Researcher: The site on this cupin domain-containing protein from Bacillus is a sheet rich in aromatic and aliphatic side chains, bordered by an acidic loop. A binder has to cover a greasy surface while accommodating the charges beside it.

The target: MIEDDGNYMTCPFIPFDNETKFEVYKMEIKSGGVHKSNPHYKGVKEYVFVSTGNIEIEIEDKVYRASSGEAVVFPGDVYHTYKNIGETTVSTFILFFYPNR

The starting nanobody, numbered sequentially rather than by an antibody scheme: EVQLVESGGGLVQTGGSLRLSCTASGSISSFDFMGWYRQVPGTQYELVAGIFNGGSILYEDSVKGRFTISRDNAKNTLYLQMNSLKPEDTGMYYCAGLSIEEAKMSWGQGTQVTVSS

Co-folded model of the target and the binder:
């Protein structure tokens, strides 16, 4: 099993705001990188905006793909896996929306 | 696609002031968040100041009390008033806007701010 081994990086980008109830992280994954994410708080909605490269996201046994300029929107309170099956680093912004917070 | 164009950068002495403008090709009221980022050479962008659609404003600690972010929806323009500038404020300043509905993060090309001692 390929796990996060330095091919995965995140950092804060837009801090959480109590009125809008969202925050944003920048995420980069090198070619061939895989990162498994634990469920977030119940009800969290997750938006992955792809800036450059290509990403594959496995969510509850379904697979979604997105390229530069596209996004994937899914429930972030289930297990999900980010994969970079492309040849270049994928750069994304991940928005977490917390409707119950 | 909304385009963002920064202006107002330049060379200024320590203690001086600059006002950055970011003009959008479309309505800025459609952005859920707009912000000014700066890049320190060899590092990632850091958020300098941001404004959420609901009106909440945030500042990086080192600029609080010196910088003021504002927007004019009628002119589709975001501003950053920078007072009491320090050499540490030197960098390339970028305007960014997030639209959740359009699933898009828009960036400008940047404007250089250089603060001389």
């Amino acid at each position: 099993m390929i796990e996060d081994d330095g091919n995965y990086m995140t950092c804060p980008f837009i801090p959480f705001d109590n009125e809008t109830k969202f925050e944003v992280y920048k995420m980069e994954i090198k070619s061939g990188g895989v990162h498994k994410s634990n469920p977030h708080y119940k009800g969290v909605k997750e938006y992955v905006f792809v800036s450059t490269g290509n990403i594959e996201i496995e969510i509850e046994d379904k697979v979604y793909r997105a390229s530069s300029g596209e996004a994937v929107v899914f429930p972030g309170d289930v297990y999900h896996t980010y994969k970079n099956i492309g040849e270049t680093t994928v750069s994304t912004f991940i928005l977490f929306f917390y409707p119950n917070r | 696609e909304v385009q963002l164009v920064e202006s107002g950068g330049g060379l200024v002495q320590t203690g001086g002031s600059l006002r950055l403008s970011c003009t959008a090709s479309g309505s800025i009221s459609s952005f859920d968040f707009m912000g000014w980022y700066r890049q320190v050479p060899g590092t990632q962008y850091e958020l300098v100041a941001g404004i959420f659609n609901g009106g909440s404003i945030l500042y990086e600690d080192s600029v609080k009390g010196r910088f003021t972010i504002s927007r004019d929806n009628a002119k589709n323009t975001l501003y950053l008033q920078m007072n009491s500038l320090k050499p540490e404020d030197t960098g390339m300043y970028y305007c960014a806007g997030l639209s959740i509905e359009e699933a898009k993060m828009s960036w400008g090309q940047g404007t250089q701010v250089t603060v001389s001692s």

Modeller: The binder's CDR3 lies on the target's sheet around F22, F49 and L95, while CDR2 meets the target loop carrying D17 and E19. Every structure and binding effect here is computed, not measured.

Researcher: Before I order G to H at position 54 with A to N at position 103, does the pair hurt binding?

Modeller: Yes, predicted binding suffers. Binder G54 grazes the target's E19 and T20, and binder A103 rests on target F49. The candidate cannot be placed reliably, so its contacts offer no explanation. The starting design remains the template, which changes only when a candidate improves on it.

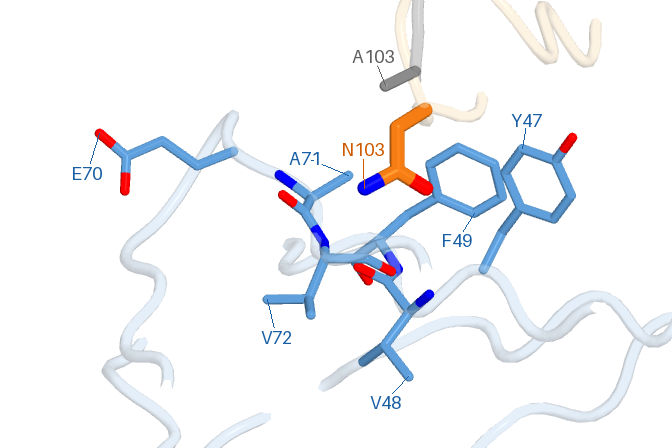
A to N at position 103, overlaid on the template's pose near target Y47, F49 and A71, with the old side chain gray, the new one orange and target residues blue. The close-ups each come from a single predicted structure, whose polar contacts are dashed; some don't hold up in repeat predictions, and the text doesn't count them.

Researcher: What's the verdict on L to W at position 98 with K to L at position 104?

Modeller: Unfavourable, with weaker predicted binding. In CDR3, L98 nestles among the target's F22, F49 and L95, while K104 only brushes that F49. No dependable pose emerges. Tryptophan may be too bulky, though the pair obscures the cause.

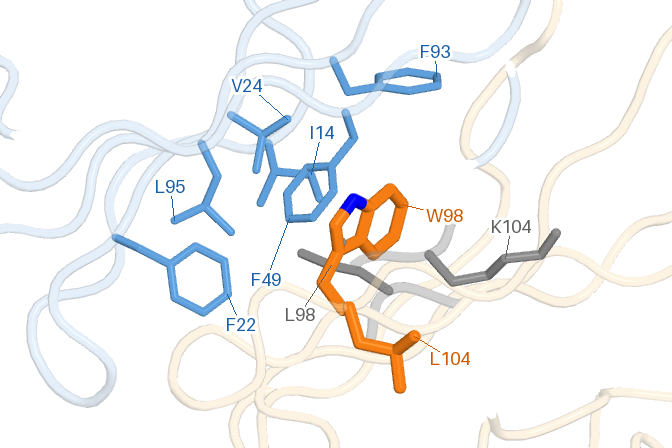
L to W at position 98 and K to L at position 104, with target F22, F49 and L95.

Researcher: Is L to Y at position 98 with A to L at position 103 a gain or a loss?

Modeller: A predicted loss, with an uncertain pose. Both original residues touch the target's F49, so enlarging them together may crowd that patch.

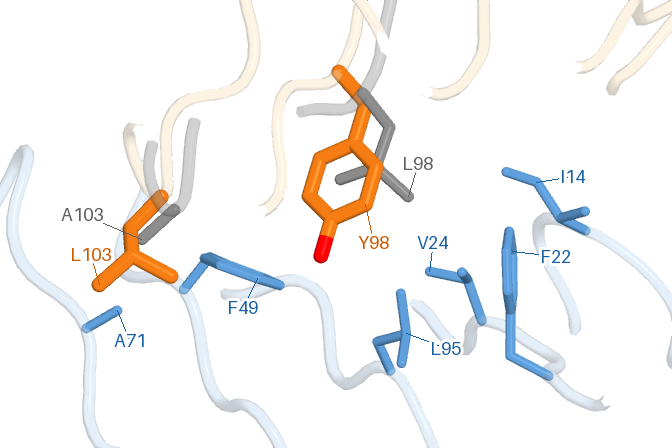
L to Y at position 98 and A to L at position 103, with target F22, F49 and A71.

Researcher: Does L to V at position 98 with S to V at position 99 hurt?

Modeller: Yes, modelled binding weakens, and the pose is unresolved. Valine may fall short of the target's F22, F49 and L95. Binder S99 has no steady target contact, but replacing it could alter the shape of CDR3.

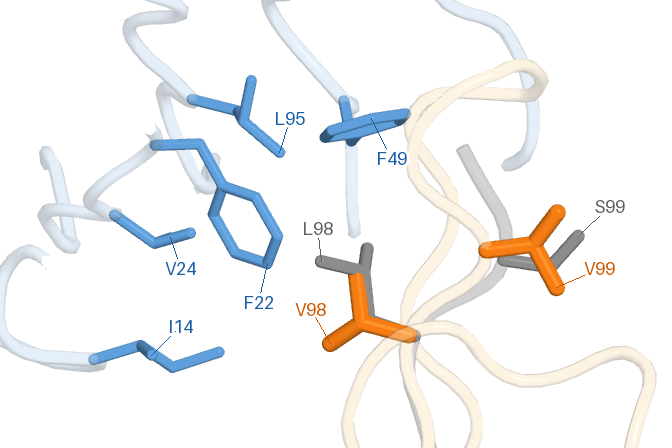
L to V at position 98 and S to V at position 99, overlaid on the template's pose near target F22, F49 and L95.

Researcher: What's the verdict on F to L at position 33 with G to N at position 54?

Modeller: Unfavourable in the prediction. F33, in CDR1, lies against the target's I14 and F22, while binder G54 skims the acidic loop. Without a trustworthy pose or separate replacements, neither can take the blame.

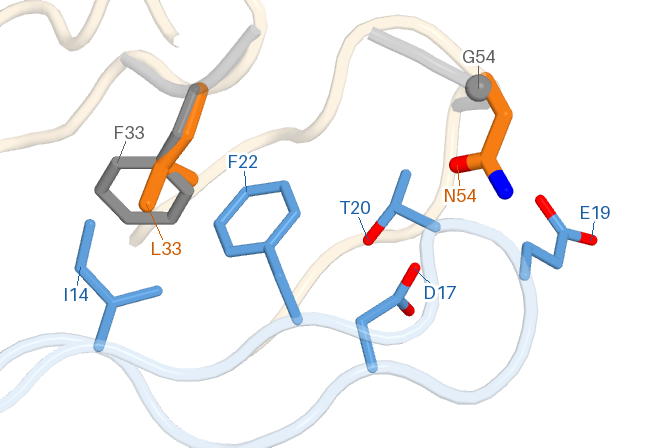
F to L at position 33 and G to N at position 54, overlaid on the template's pose near target I14, E19 and F22.

Researcher: Is I to V at position 100 a gain or a loss?

Modeller: Seemingly neither; a wash in the model. This CDR3 isoleucine reaches the target's F22, Y47 and L95, whereas the shorter valine keeps only Y47. Binder S56 also loses its hydrogen bond to target D17. The contacts don't explain why this costs so little. The template stays.

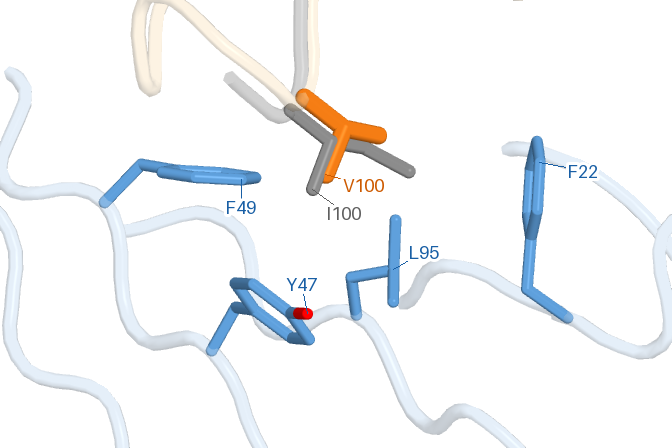
I to V at position 100, with target F22, Y47 and L95.

Researcher: Before I order F to I at position 52, does it hurt?

Modeller: Yes, predicted binding suffers. This CDR2 ring spans the target's I14, D17, T20 and F22, and the candidate finds no convincing pose. A compact, branched side chain probably cannot substitute for that broad, flat face.

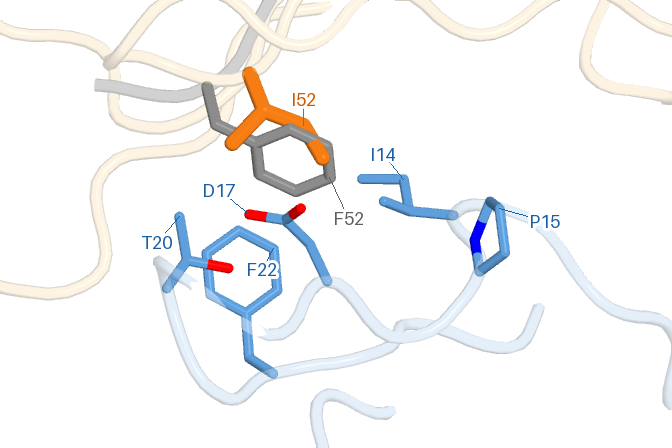
F to I at position 52, with target I14, D17, T20 and F22.

Researcher: What's the verdict on G to H at position 54 with I to L at position 100?

Modeller: Favourable: predicted binding improves. Where glycine had no side chain to offer, H54 hydrogen-bonds to the target's D17 and E19 and leans on E19. Binder L100 keeps isoleucine's contacts with target F22, Y47 and L95. Meanwhile, binder F52 loses target T20, and binder S56 its bond to D17.

Histidine plausibly helps by donating hydrogen bonds to carboxylates, but it also appears in the weaker candidate with N103, and leucine's shape may matter. Both replacements enter the template.

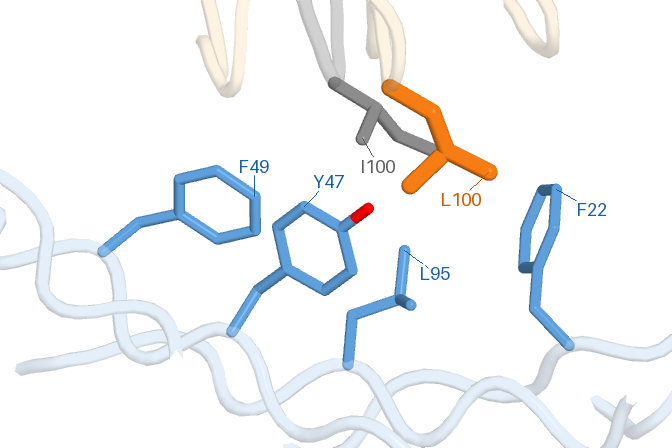
I to L at position 100, with target F22, Y47 and L95.

Researcher: Is F to Y at position 33 a gain or a loss?

Modeller: Neither, by the prediction. Either ring touches the target's I14, and the added hydroxyl finds no target partner. The template keeps phenylalanine.

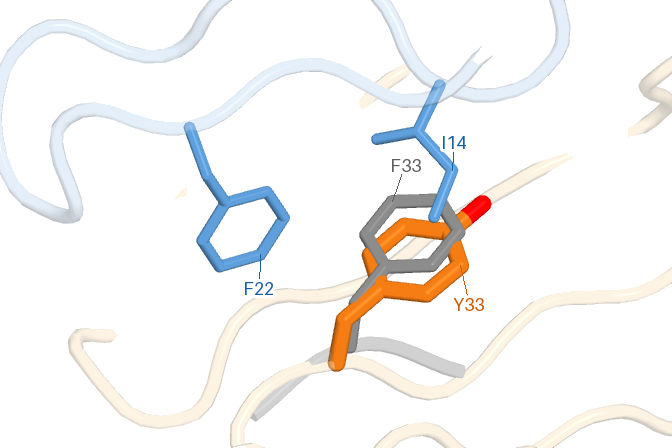
F to Y at position 33, with target I14 and F22.

Researcher: Does M to F at position 105 hurt binding?

Modeller: No, it is predicted to help greatly. In the template, this CDR3 methionine touches the target's F13, F49 and F93, and phenylalanine keeps those neighbours. The likely difference is fit: a rigid ring can fill an aromatic cluster more fully than a flexible chain, and gives up less freedom on binding. F105 is carried forward.

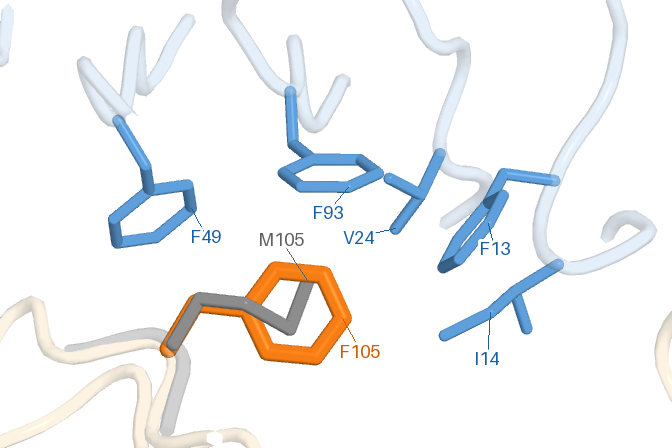
M to F at position 105, with target F13, F49 and F93.

Researcher: What's the verdict on F to Y at position 52 with S to K at position 56?

Modeller: Favourable, with stronger computed binding. Y52 stays against the target's D17 and F22, gives up I14, and hydrogen-bonds to the backbone of target P15. K56 forms a salt bridge with target D17, where serine no longer had a steady contact. Binder L100 also reaches target F97. Both replacements seem suited to the polar, acidic loop, although their shares are unknown, and both join the template.

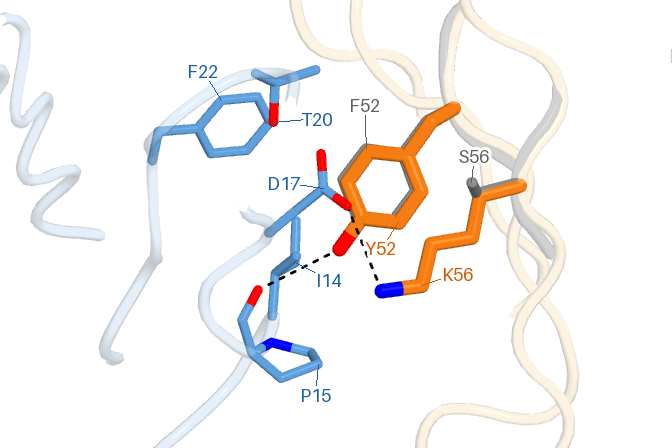
F to Y at position 52 and S to K at position 56, with target P15, D17 and F22.

Researcher: Is D to S at position 32 with F to T at position 33 a gain or a loss?

Modeller: A large predicted loss. In CDR1, D32 touches target F22 and F33 touches target I14. The candidate has no reliable placement; small polar side chains may leave that hydrophobic patch poorly covered.

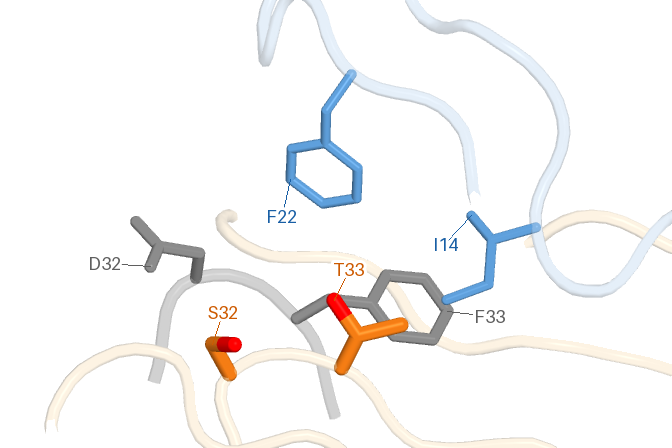
D to S at position 32 and F to T at position 33, with target I14 and F22.

Researcher: Before I order L to Y at position 98 alone, does it hurt?

Modeller: Yes, predicted binding suffers badly. Leucine's fit among the target's F22, F49 and L95 gives way to an uncertain pose. Together with the earlier pairs, this suggests a space too tight for a large ring.

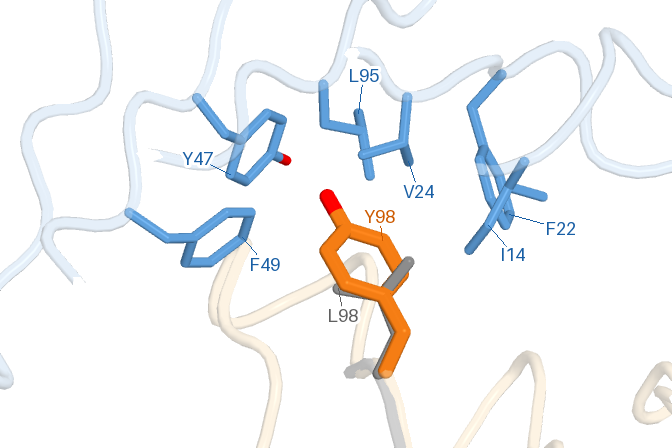
L to Y at position 98, overlaid on the template's pose near target F22, F49 and L95.

Researcher: And the verdict on L to Y at position 100?

Modeller: Very unfavourable, with much weaker predicted binding. Leucine contacts the target's F22, Y47, L95 and F97, while tyrosine yields no settled arrangement. Its bulk, or the burial of its hydroxyl, may be costly despite the aromatic neighbours.

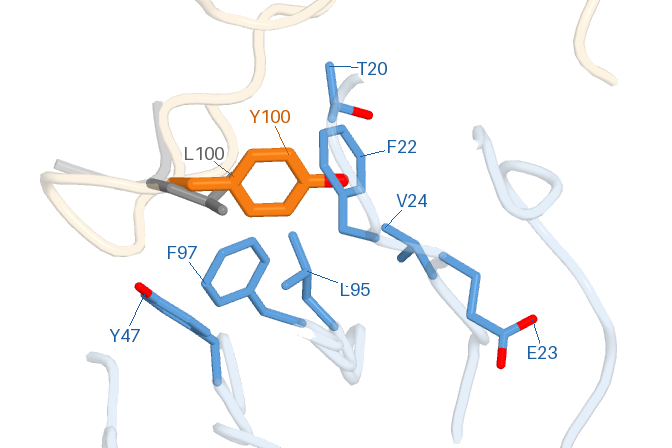
L to Y at position 100, overlaid on the template's pose near target F22, Y47, L95 and F97.

Researcher: Is D to E at position 32 with Y to K at position 52 a gain or a loss?

Modeller: A large loss in the model. K52 makes a salt bridge with target D17 and hydrogen-bonds to the target's T20 and the backbone of P15 and F22. However, binder K56 loses its own bridge to D17, binder E32 hardly reaches F22, and binder L100 loses target F22 and F97. The new polar bonds apparently cannot repay those losses, whichever replacement causes them.

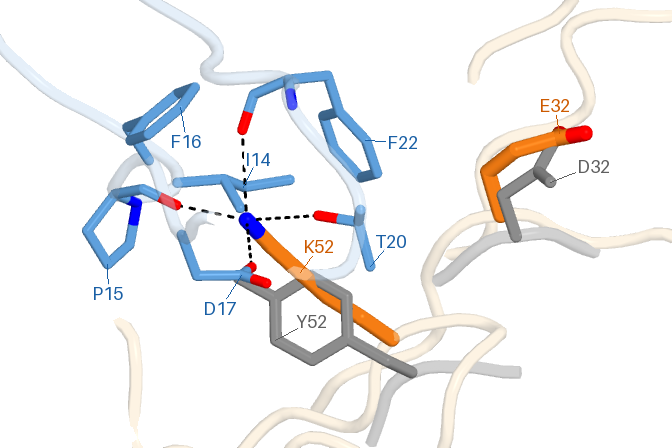
D to E at position 32 and Y to K at position 52, with target P15, D17, T20 and F22.

Researcher: Does F to L at position 33 with L to I at position 98 hurt?

Modeller: No, it actually helps predicted binding. L33 keeps target I14 and adds F22, while I98 holds target F22 and L95 but releases F49. Binder Y52 trades its bond to target P15 for contact with T20, and binder W107 leaves target F13. The pair may fit better around F22. L33 also appears in the weaker candidate with N54, so its context seems to matter. Both replacements enter the template.

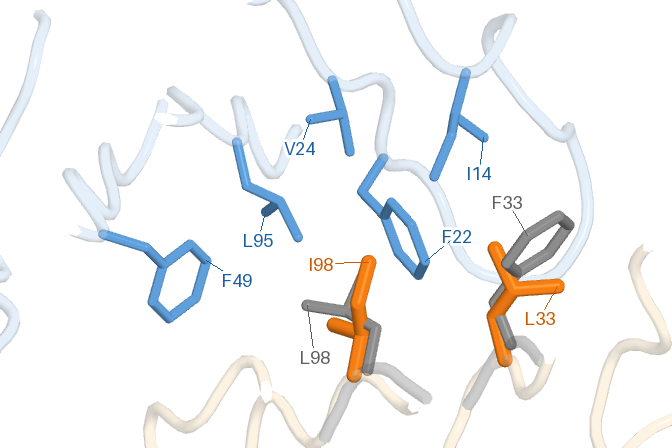
F to L at position 33 and L to I at position 98, with target I14, F22, F49 and L95.

Researcher: What's the verdict on Y to E at position 52 with L to F at position 58?

Modeller: Strongly unfavourable for predicted binding. E52 touches target F22 but puts a negative charge beside target D17, where the ring lay, and probably repels it. F58 meets target I14 in place of leucine's P15. The pose shifts: binder Y45 moves from target F13 to S51, binder L100 gains a backbone hydrogen bond to target Y47, and binder A103 and F105 lose target Y47 and F93, respectively. Neither replacement is kept.

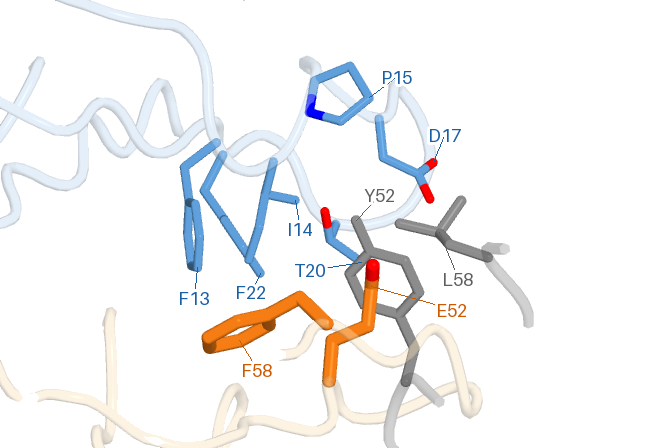
Y to E at position 52 and L to F at position 58, with target I14, P15, D17 and F22.

Researcher: Which design is best overall?

Modeller: The template carrying L33, Y52, H54, K56, I98, L100 and F105. Its interface is confidently modelled, and its predicted binding is far better than the start's.

Its sequence: EVQLVESGGGLVQTGGSLRLSCTASGSISSFDLMGWYRQVPGTQYELVAGIYNHGKILYEDSVKGRFTISRDNAKNTLYLQMNSLKPEDTGMYYCAGISLEEAKFSWGQGTQVTVSS

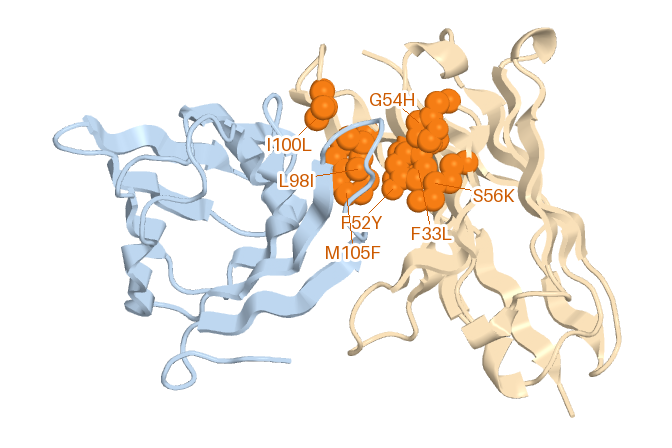
The final complex, with the target pale blue, the binder pale orange and side chains that differ from the start as orange spheres.

Researcher: So what does this target want from a binder?

Modeller: The predictions favour hydrophobic side chains matched in shape to the sheet. The clearest case is phenylalanine at binder position 105, against target F13, F49 and F93. Around target F22, they favour medium aliphatic residues: leucine at 33 paired with isoleucine at 98, and leucine at 100. Facing target D17 and E19, they favour an aromatic ring at 52, histidine at 54 and lysine at 56. Apart from F105, these gains all come from paired replacements.

They argue against large rings at 98 or 100, small polar residues at 32 and 33 together, and giving up the ring at 52, particularly for a charge. Enlarging A103 also looks risky, though that evidence comes only from pairs.